# Fitting a helical minibinder to a STAS domain

The site on this target, a STAS domain-containing protein from Bacillales, posed a problem of mixed chemistry. Its helices displayed valine, isoleucine and methionine among charged and polar side chains. A binder had to cover the greasy patches without stripping water from polar groups and leaving them unpartnered. All structures and binding effects described here were computed rather than measured, and may be mistaken.

Target sequence: MGSFNFNVNSEEKIFDVKVEGSFSEGDAVSFINQYNKHTASFNPTEYIIDLDCTDLKVSDNDVLPMLEQCYKMYKESGFSKVIFKIKQNTILKMQLGRIARSTGLSNYEIIEV

Starting minibinder, 67 residues: MDFERIARRARRKGDRPLRRPLRGVIAARRRARSAQARRMLAITINVLRYFIRKAMERRRRRRRRRR

Folding the sequences together gives this model.
């Protein structure tokens, strides 16, 4: 089961997002519902989104299509920068970069921690 | 919009029930006057299209398994 946590840091203009566990399709839908609620309260074009994915278990091939939908969502929101924090994994980093290119998300950074 | 209800409906009934709502949201985005409203509606459009595609893929897999 996946879980997520949101924090709007208006002083630093950072939308902090933590995602953990194994996301099902239902978890991803719940994430998008709550993402929309939070992003309605500020102007994303003034903010950076910082996605902490270091505790995310990416073992299910079905997750990749939903991840693509999340990328489209970040692009549509218009954040000034999209940061993905992951555990060190060169293959995953390459896959995430590929998805960014396929969805047209250009203002991103993938940080291995 | 309640994406969890949409996902459940698409899983039970396939893609057809989502097509008219999709057209409605597209029209609403065209009429939206704030950038924020347009962004949220665009996200909704993308999610609806995703579930339509997933429902069509599930139908194709079920047909293949029956053969």
């Amino acid at each position: 089961m996946g879980s997520f946590n949101f924090n709007v840091n208006s002083e630093e203009k950072i939308f902090d997002v933590k995602v953990e566990g194994s996301f099902s399709e239902g978890d991803a839908v719940s994430f998008i519902n709550q993402y929309n609620k939070h992003t309605a309260s500020f102007n994303p074009t003034e903010y950076i989104i910082d996605l902490d994915c270091t505790d995310l278990k990416v073992s299910d091939n079905d997750v990749l299509p939903m991840l693509e939908q999340c990328y489209k969502m970040y692009k549509e929101s218009g954040f000034s920068k999209v940061i993905f924090k992951i555990k060190q994994n060169t293959i995953l980093k390459m896959q995430l970069g590929r998805i960014a290119r396929s969805t047209g998300l250009s203002n991103y950074e993938i940080i291995e921690v | 919009m309640d994406f969890e209800r949409i996902a459940r409906r698409a899983r039970r009934k396939g893609d057809r029930p989502l097509r008219r709502p999709l057209r409605g949201v597209i029209a609403a985005r065209r009429r939206a006057r704030s950038a924020q409203a347009r962004r949220m509606l665009a996200i909704t459009i993308n999610v609806l299209r995703y579930f339509i595609r997933k429902a069509m893929e599930r139908r194709r897999r079920r047909r293949r398994r029956r053969r």

The binder met the target through its first and third helices. Each mutant was made from, and compared with, the best design so far, called the template. Below, target residues are always marked as such, and all others belong to the binder.

## The face of helix 3

The Arg39Thr/Ala42Pro/Val47His mutant, modelled with the target, seemed a far weaker binder. In the template, Arg39 lay against target Glu76 and Ser77, Ala42 against target Glu76, and Val47 against target Ile32. The mutant could not be placed reliably, so its contacts were unknown. Proline lacks the backbone NH that a helix needs, and histidine brought a polar ring to a hydrocarbon contact. Either could have hurt, as could the shorter side chain at position 39.

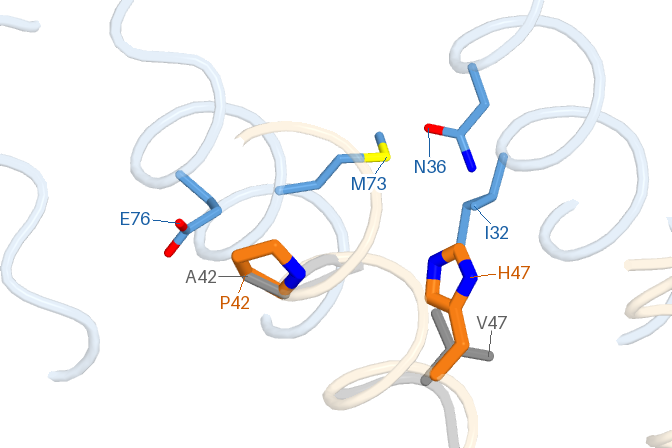
Val47His and Ala42Pro laid onto the template's pose near target Ile32, Asn36, Met73 and Glu76, with old side chains gray, new ones orange and target residues blue. The close-ups each come from a single predicted structure, whose polar contacts are dashed; the description keeps to bonds found in a majority of the models.

Asp2Ser/Arg39Ser/Tyr50Gln was assessed, and was predicted to underperform the template by a wide margin. Asp2, in the N-terminal loop, had only grazed target Asn33, whereas Arg39 had leaned on target Glu76 and Ser77, and Tyr50 had covered target Pro65, Met66 and Gln69. No dependable complex emerged. Glutamine cannot supply the broad, flat surface of an aromatic ring, which made it a plausible cause, though not an isolated one.

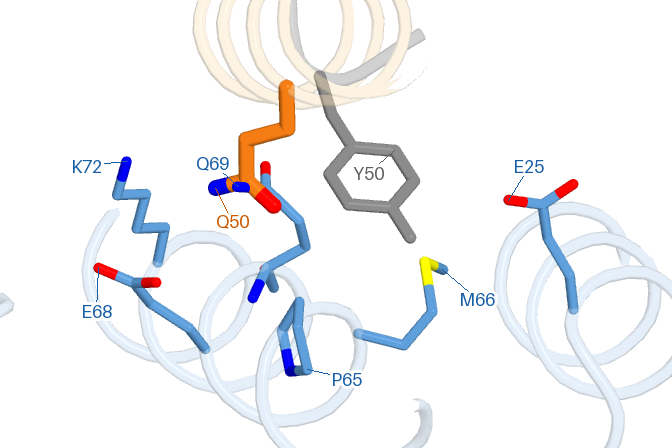
Tyr50Gln laid onto the template's pose, with target Glu25, Pro65, Met66 and Gln69.

## The charged edge of helix 1

What was modelled next was Arg11Ile, and it appeared to impair binding. Arg11 had formed a salt bridge with target Glu25, and with isoleucine there the binder's placement became uncertain. A short hydrocarbon has neither the reach nor the charge to pair with a carboxylate, so this single edit suggested that the salt bridge was useful.

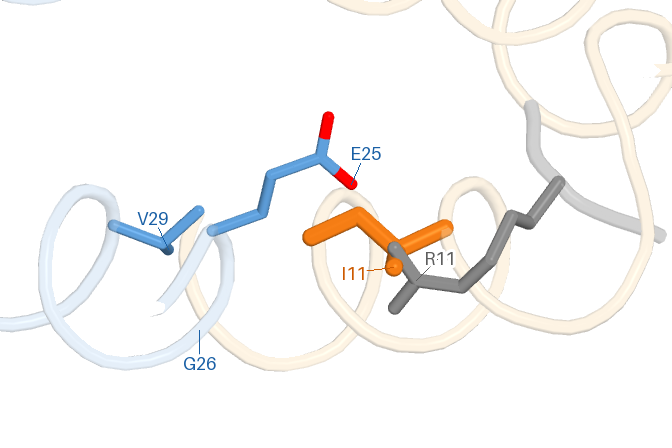
Arg11Ile beside target Glu25, Gly26 and Val29.

## Position 36 and the surrounding interface

Gln36His was expected to strengthen the complex greatly, and this mutant became the template. Gln36, in helix 3, had hydrogen-bonded to the backbone of target Thr39 and Phe42, where a target helix gives way to a loop. His36 kept those bonds and also rested against target Ala40, while Val47 eased away from target Ile32. The ring probably offered similar hydrogen bonding from a more rigid side chain, with a flat face for the alanine's methyl group.

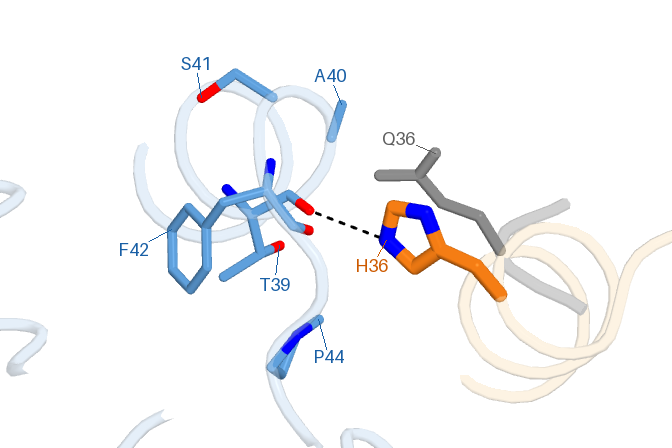
Gln36His with target Thr39, Ala40, Ser41, Phe42 and Pro44.

The predicted affinity of Asp2Thr/Tyr50Val/Arg53Tyr trailed far behind that of the new template. There, Tyr50 had hydrogen-bonded to target Glu25 as well as covering target Pro65, Met66 and Gln69. Asp2 and Arg53 had merely brushed target Asn33 and Gln69, respectively. The mutant found no convincing position. Valine lacks both the ring and the hydroxyl of tyrosine, so suspicion again fell on position 50, although the other edits could not be cleared.

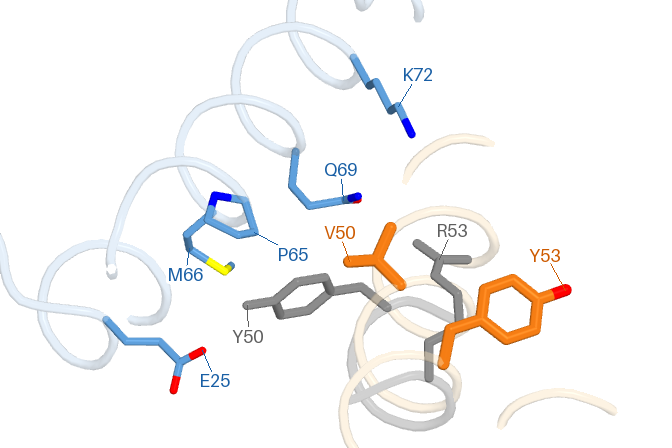
Tyr50Val and Arg53Tyr laid onto the template's pose, with target Glu25, Pro65, Met66, Gln69 and Lys72.

In the modelled complex, His36Gln/Met40Asn seemed a much weaker binder. His36 had engaged the backbone of target Thr39 and Phe42, Met40 had lain along target Asn36, and both had touched target Ala40. The new contacts could not be read with confidence. Returning to glutamine undid the earlier gain and might alone have explained the loss, leaving the effect of Asn40 unresolved.

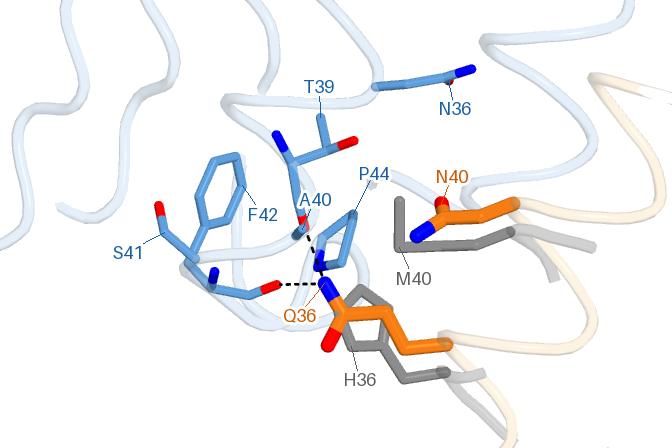
His36Gln and Met40Asn with target Asn36, Thr39, Ala40 and Phe42.

Assessed alone, His36Arg fell far short of the template in the prediction. Arg36 hydrogen-bonded to the backbone of target Ala40 in place of target Thr39 and Phe42. Nearby, Met40 lost its contact with target Ala40, and Ile43 lost its contact with target Glu76. Arginine was probably too long to reproduce the histidine's geometry, and accommodating it seemed to loosen the neighbouring turns of helix 3.

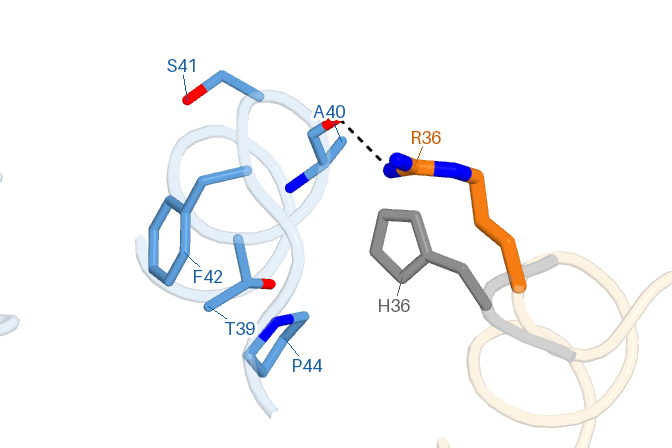
His36Arg with target Thr39, Ala40, Ser41 and Phe42.

The next model, Glu4Arg/His36Gln, appeared to impair binding severely. Glu4, in helix 1, had lain against target Val29 and Ser30 and hydrogen-bonded to that serine, while His36 had held the target backbone. No trustworthy arrangement was found for the mutant. Because glutamine had already scored well below histidine at position 36, the result said little about reversing the charge at position 4.

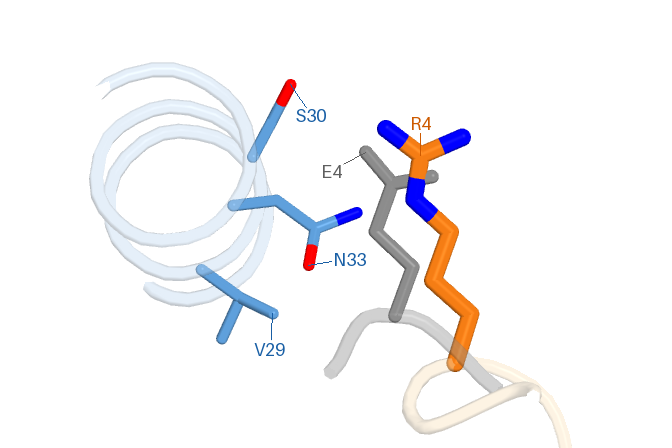
Glu4Arg laid onto the template's pose, with target Val29, Ser30 and Asn33.

Ala7Gly/His36Arg was expected to weaken the complex greatly. The methyl group of Ala7 had touched target Val29, and His36 had bonded to target Thr39 and Phe42; where the mutant sat was unclear. Glycine removes that methyl and tends to destabilize helices, but Arg36 had been very costly by itself, so no further cause was required.

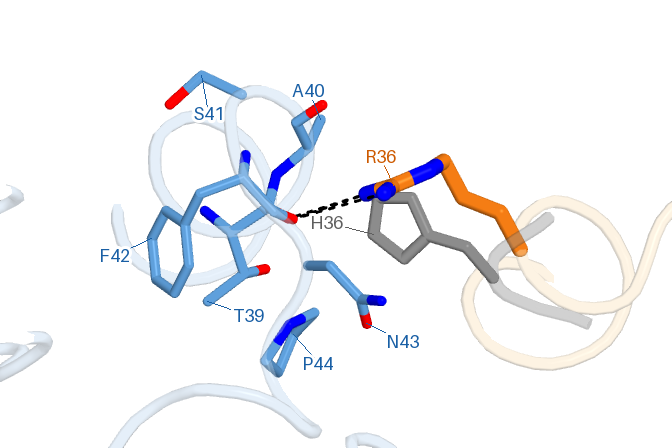
His36Arg with target Thr39, Ala40, Phe42, Asn43 and Pro44.

The computed affinity of Asp2Leu/Phe3Trp/His36Met lay far below the template's. Asp2 had been marginal, but Phe3 had nestled against target Ile32 and Asn33, its backbone hydrogen-bonding to the latter. The mutant gave no reliable contacts. Methionine cannot donate a side-chain hydrogen bond to the target backbone as histidine can, and tryptophan may have been too bulky, but these effects were not separated.

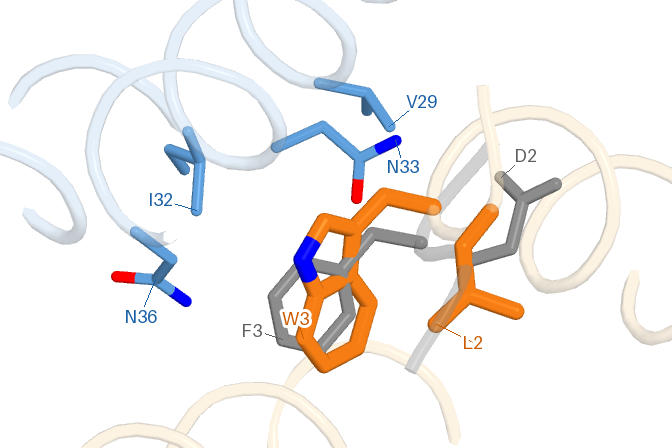
Phe3Trp and Asp2Leu laid onto the template's pose, with target Val29, Ile32, Asn33 and Asn36.

## Along the target helix bearing Val29 and Asn33

Modelled with the target, Glu4Thr/Arg59Ala seemed a stronger binder, and both edits joined His36 in the template. Thr4 traded the glutamate's contacts with target Val29 and Ser30 for a hydrogen bond to target Asn33. Position 59, in helix 3, had no lasting contact before or after. A short hydroxyl side chain loses little freedom on bonding, which could explain the gain, though an indirect contribution from Ala59 remained possible.

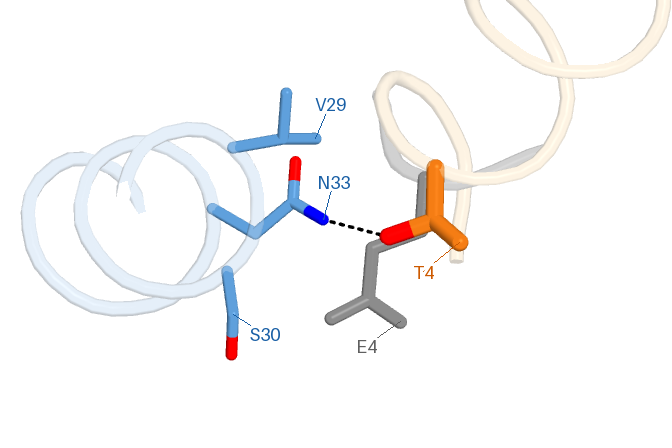
Glu4Thr with target Val29, Ser30 and Asn33.

Ala7Met, assessed next, was predicted to underperform the template. Ala7 by now had no persistent contact, whereas Met7 reached target Glu25, Gly26 and Val29. Phe51 also gained contact with target Glu25, but Met40 parted from target Ala40. Extra bulk at one end of the interface may have disturbed the other, although the contacts did not clearly explain the loss.

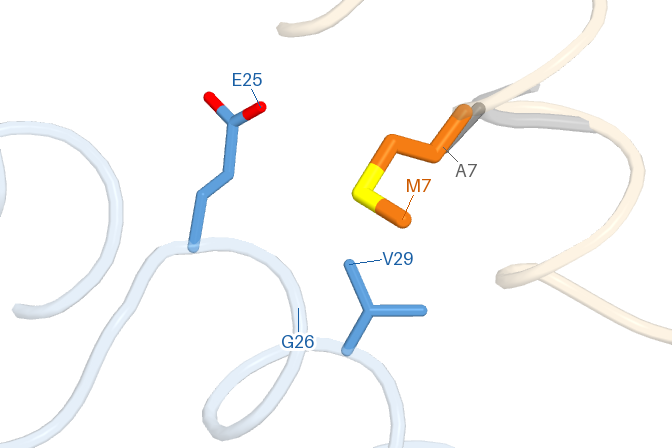
Ala7Met with target Glu25, Gly26 and Val29.

When Val47Leu/Arg65Gly was modelled, it appeared to impair binding. Val47 had only skimmed target Ile32 and Gln69; Leu47 pressed against both and against target Met66, and the binder shifted. Phe3 moved from target Ile32 to target Val29 and lost its backbone bond to target Asn33. His36 gave up its bond to target Thr39 and engaged target Glu76. Better local packing may thus have cost hydrogen bonds elsewhere. Position 65 made no steady contact in either form, but glycine could have loosened the end of helix 3.

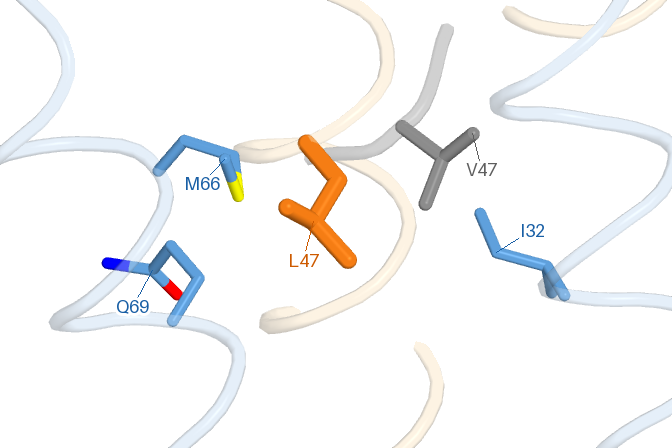
Val47Leu with target Ile32, Met66 and Gln69, the old binder laid onto the new pose.

Phe3Tyr/Tyr50Ala/Arg53Asn was expected to weaken the complex severely. Phe3 had contacted target Ile32 and Asn33, Tyr50 had linked target Glu25 with the patch around target Met66, and Arg53 had sat near the like charge of target Lys72. The mutant's placement was unresolved. Any relief of that repulsion was apparently outweighed, perhaps by loss of the ring at position 50 or by the added hydroxyl at position 3.

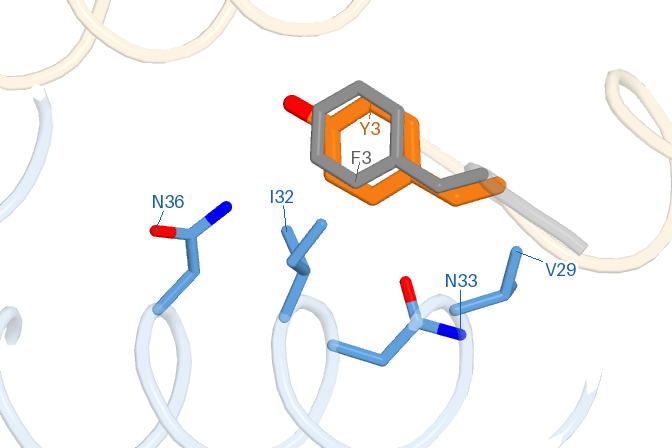
Phe3Tyr with target Val29, Ile32, Asn33 and Asn36.

The affinity predicted for Met1Gln/Phe3Thr/Met40Arg trailed the template's by a long way. Met1 had scarcely reached target Asn33, but Phe3 had covered target Ile32 and Asn33, and Met40 had spanned target Asn36, Thr39 and Ala40. No credible complex was obtained. Threonine removed an aromatic surface, and arginine brought a charge to an uncharged patch, so either might have been responsible.

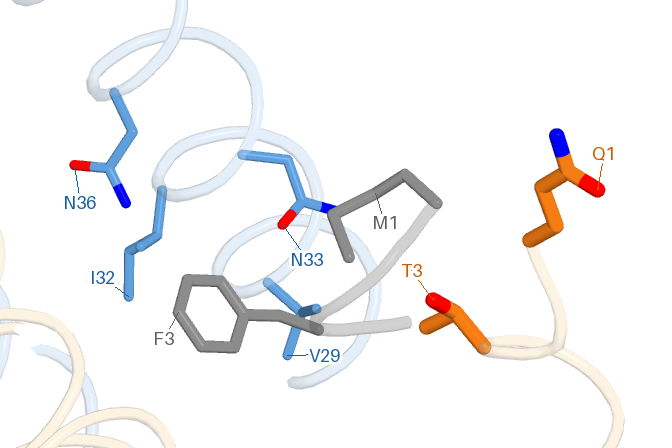
Phe3Thr and Met1Gln laid onto the template's pose, with target Val29, Ile32, Asn33 and Asn36.

## The binder's lysines

The Lys13Glu mutant seemed no different as a binder in the model, and the edit was not kept. Neither side chain at this helix 1 position made sustained contact with the target, which probably explained why even a charge reversal was tolerated.

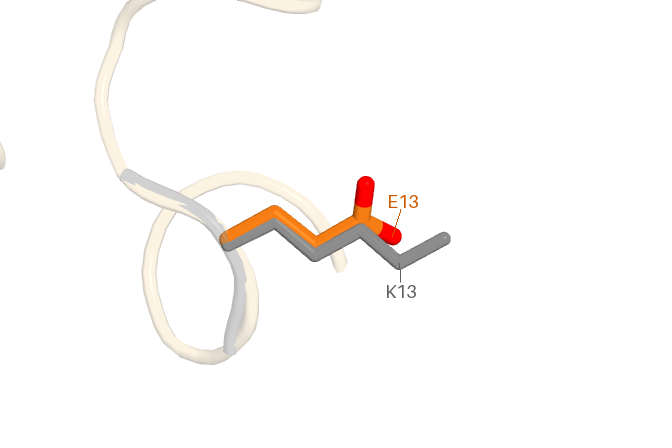
Lys13Glu, with no target residue close enough to be drawn.

On assessment, Lys54Arg was predicted to do worse than the template. Lys54, in helix 3, had formed a salt bridge with target Glu25, and Arg54 did too, so the contacts did not explain the difference. Possibly the broader guanidinium group fitted less well at a carboxylate shared with Arg11.

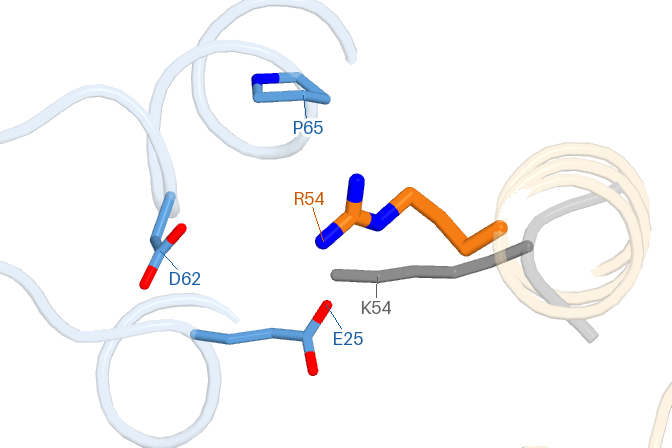
Lys54Arg with target Glu25, Asp62 and Pro65.

## Across helices 1 and 3

Ala7Met/Met40Gln/Val47Leu appeared in the model to enhance binding, and all three edits were kept. Met7 lay against target Glu25 and Gly26, where alanine had made no steady contact, and Leu47 firmed up valine's glancing contact with target Ile32. Where Met40 had offered only packing, Gln40 hydrogen-bonded to the backbone of target Asn36 and to target Thr39, still resting on that threonine. Phe3 lost its packing against target Ile32 and Asn33 but retained its backbone bond.

Met7 had been unfavourable alone, and Leu47 unfavourable alongside Gly65. The glutamine's hydrogen bonds may have outweighed such costs, or helped the larger residues settle differently. Met40Gln was never tried alone, so the gain belonged to the combination.

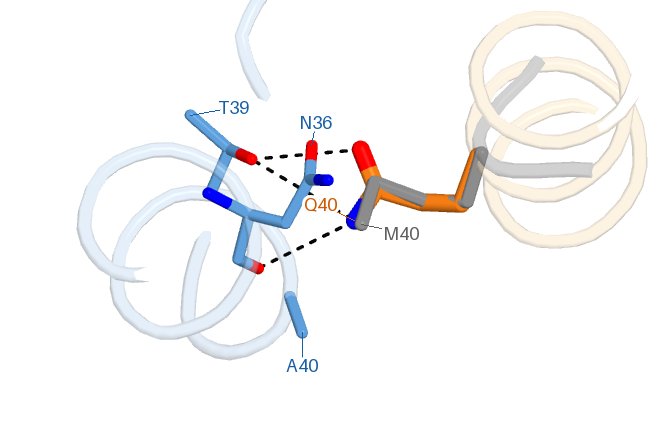
Met40Gln with target Asn36, Thr39 and Ala40.

## The whole interface

This last mutant was the best design overall, predicted to bind far better than the start. It carried Glu4Thr/Ala7Met/Gln36His/Met40Gln/Val47Leu/Arg59Ala.

Final sequence: MDFTRIMRRARRKGDRPLRRPLRGVIAARRRARSAHARRQLAITINLLRYFIRKAMERARRRRRRRR

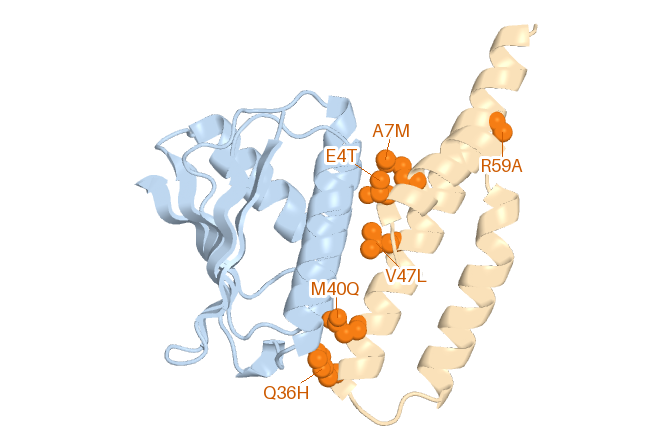
The final complex, with the target pale blue, the binder pale orange and the side chains that differ from the start as orange spheres.

The predictions favoured a binder with well-placed hydrogen bonds around a modest hydrophobic centre. The clearest preference was for histidine at position 36, bonding to the backbone of target Thr39 and Phe42 while covering target Ala40. Neutral polar side chains also featured in the improved combinations, with Thr4 meeting target Asn33 and Gln40 meeting target Asn36 and Thr39. Around target Glu25, arginine was preferred to isoleucine at position 11, and lysine to arginine at position 54.

In the centre, Ile43 lay on target Met73 and Glu76, Leu47 on target Ile32, Phe51 on target Val29, and Tyr50 on target Pro65, Met66 and Gln69. Every mutant that replaced Tyr50, Phe3 or Arg39 was predicted to bind far worse, which argued for keeping them, although none was changed alone.

The predictions discouraged glutamine or arginine at position 36 and, less directly, proline or glycine within the helices. They also gave no automatic reward for added bulk: Met7 and Leu47 touched more of the target than the residues they replaced, yet were favoured only together and in the company of Gln40.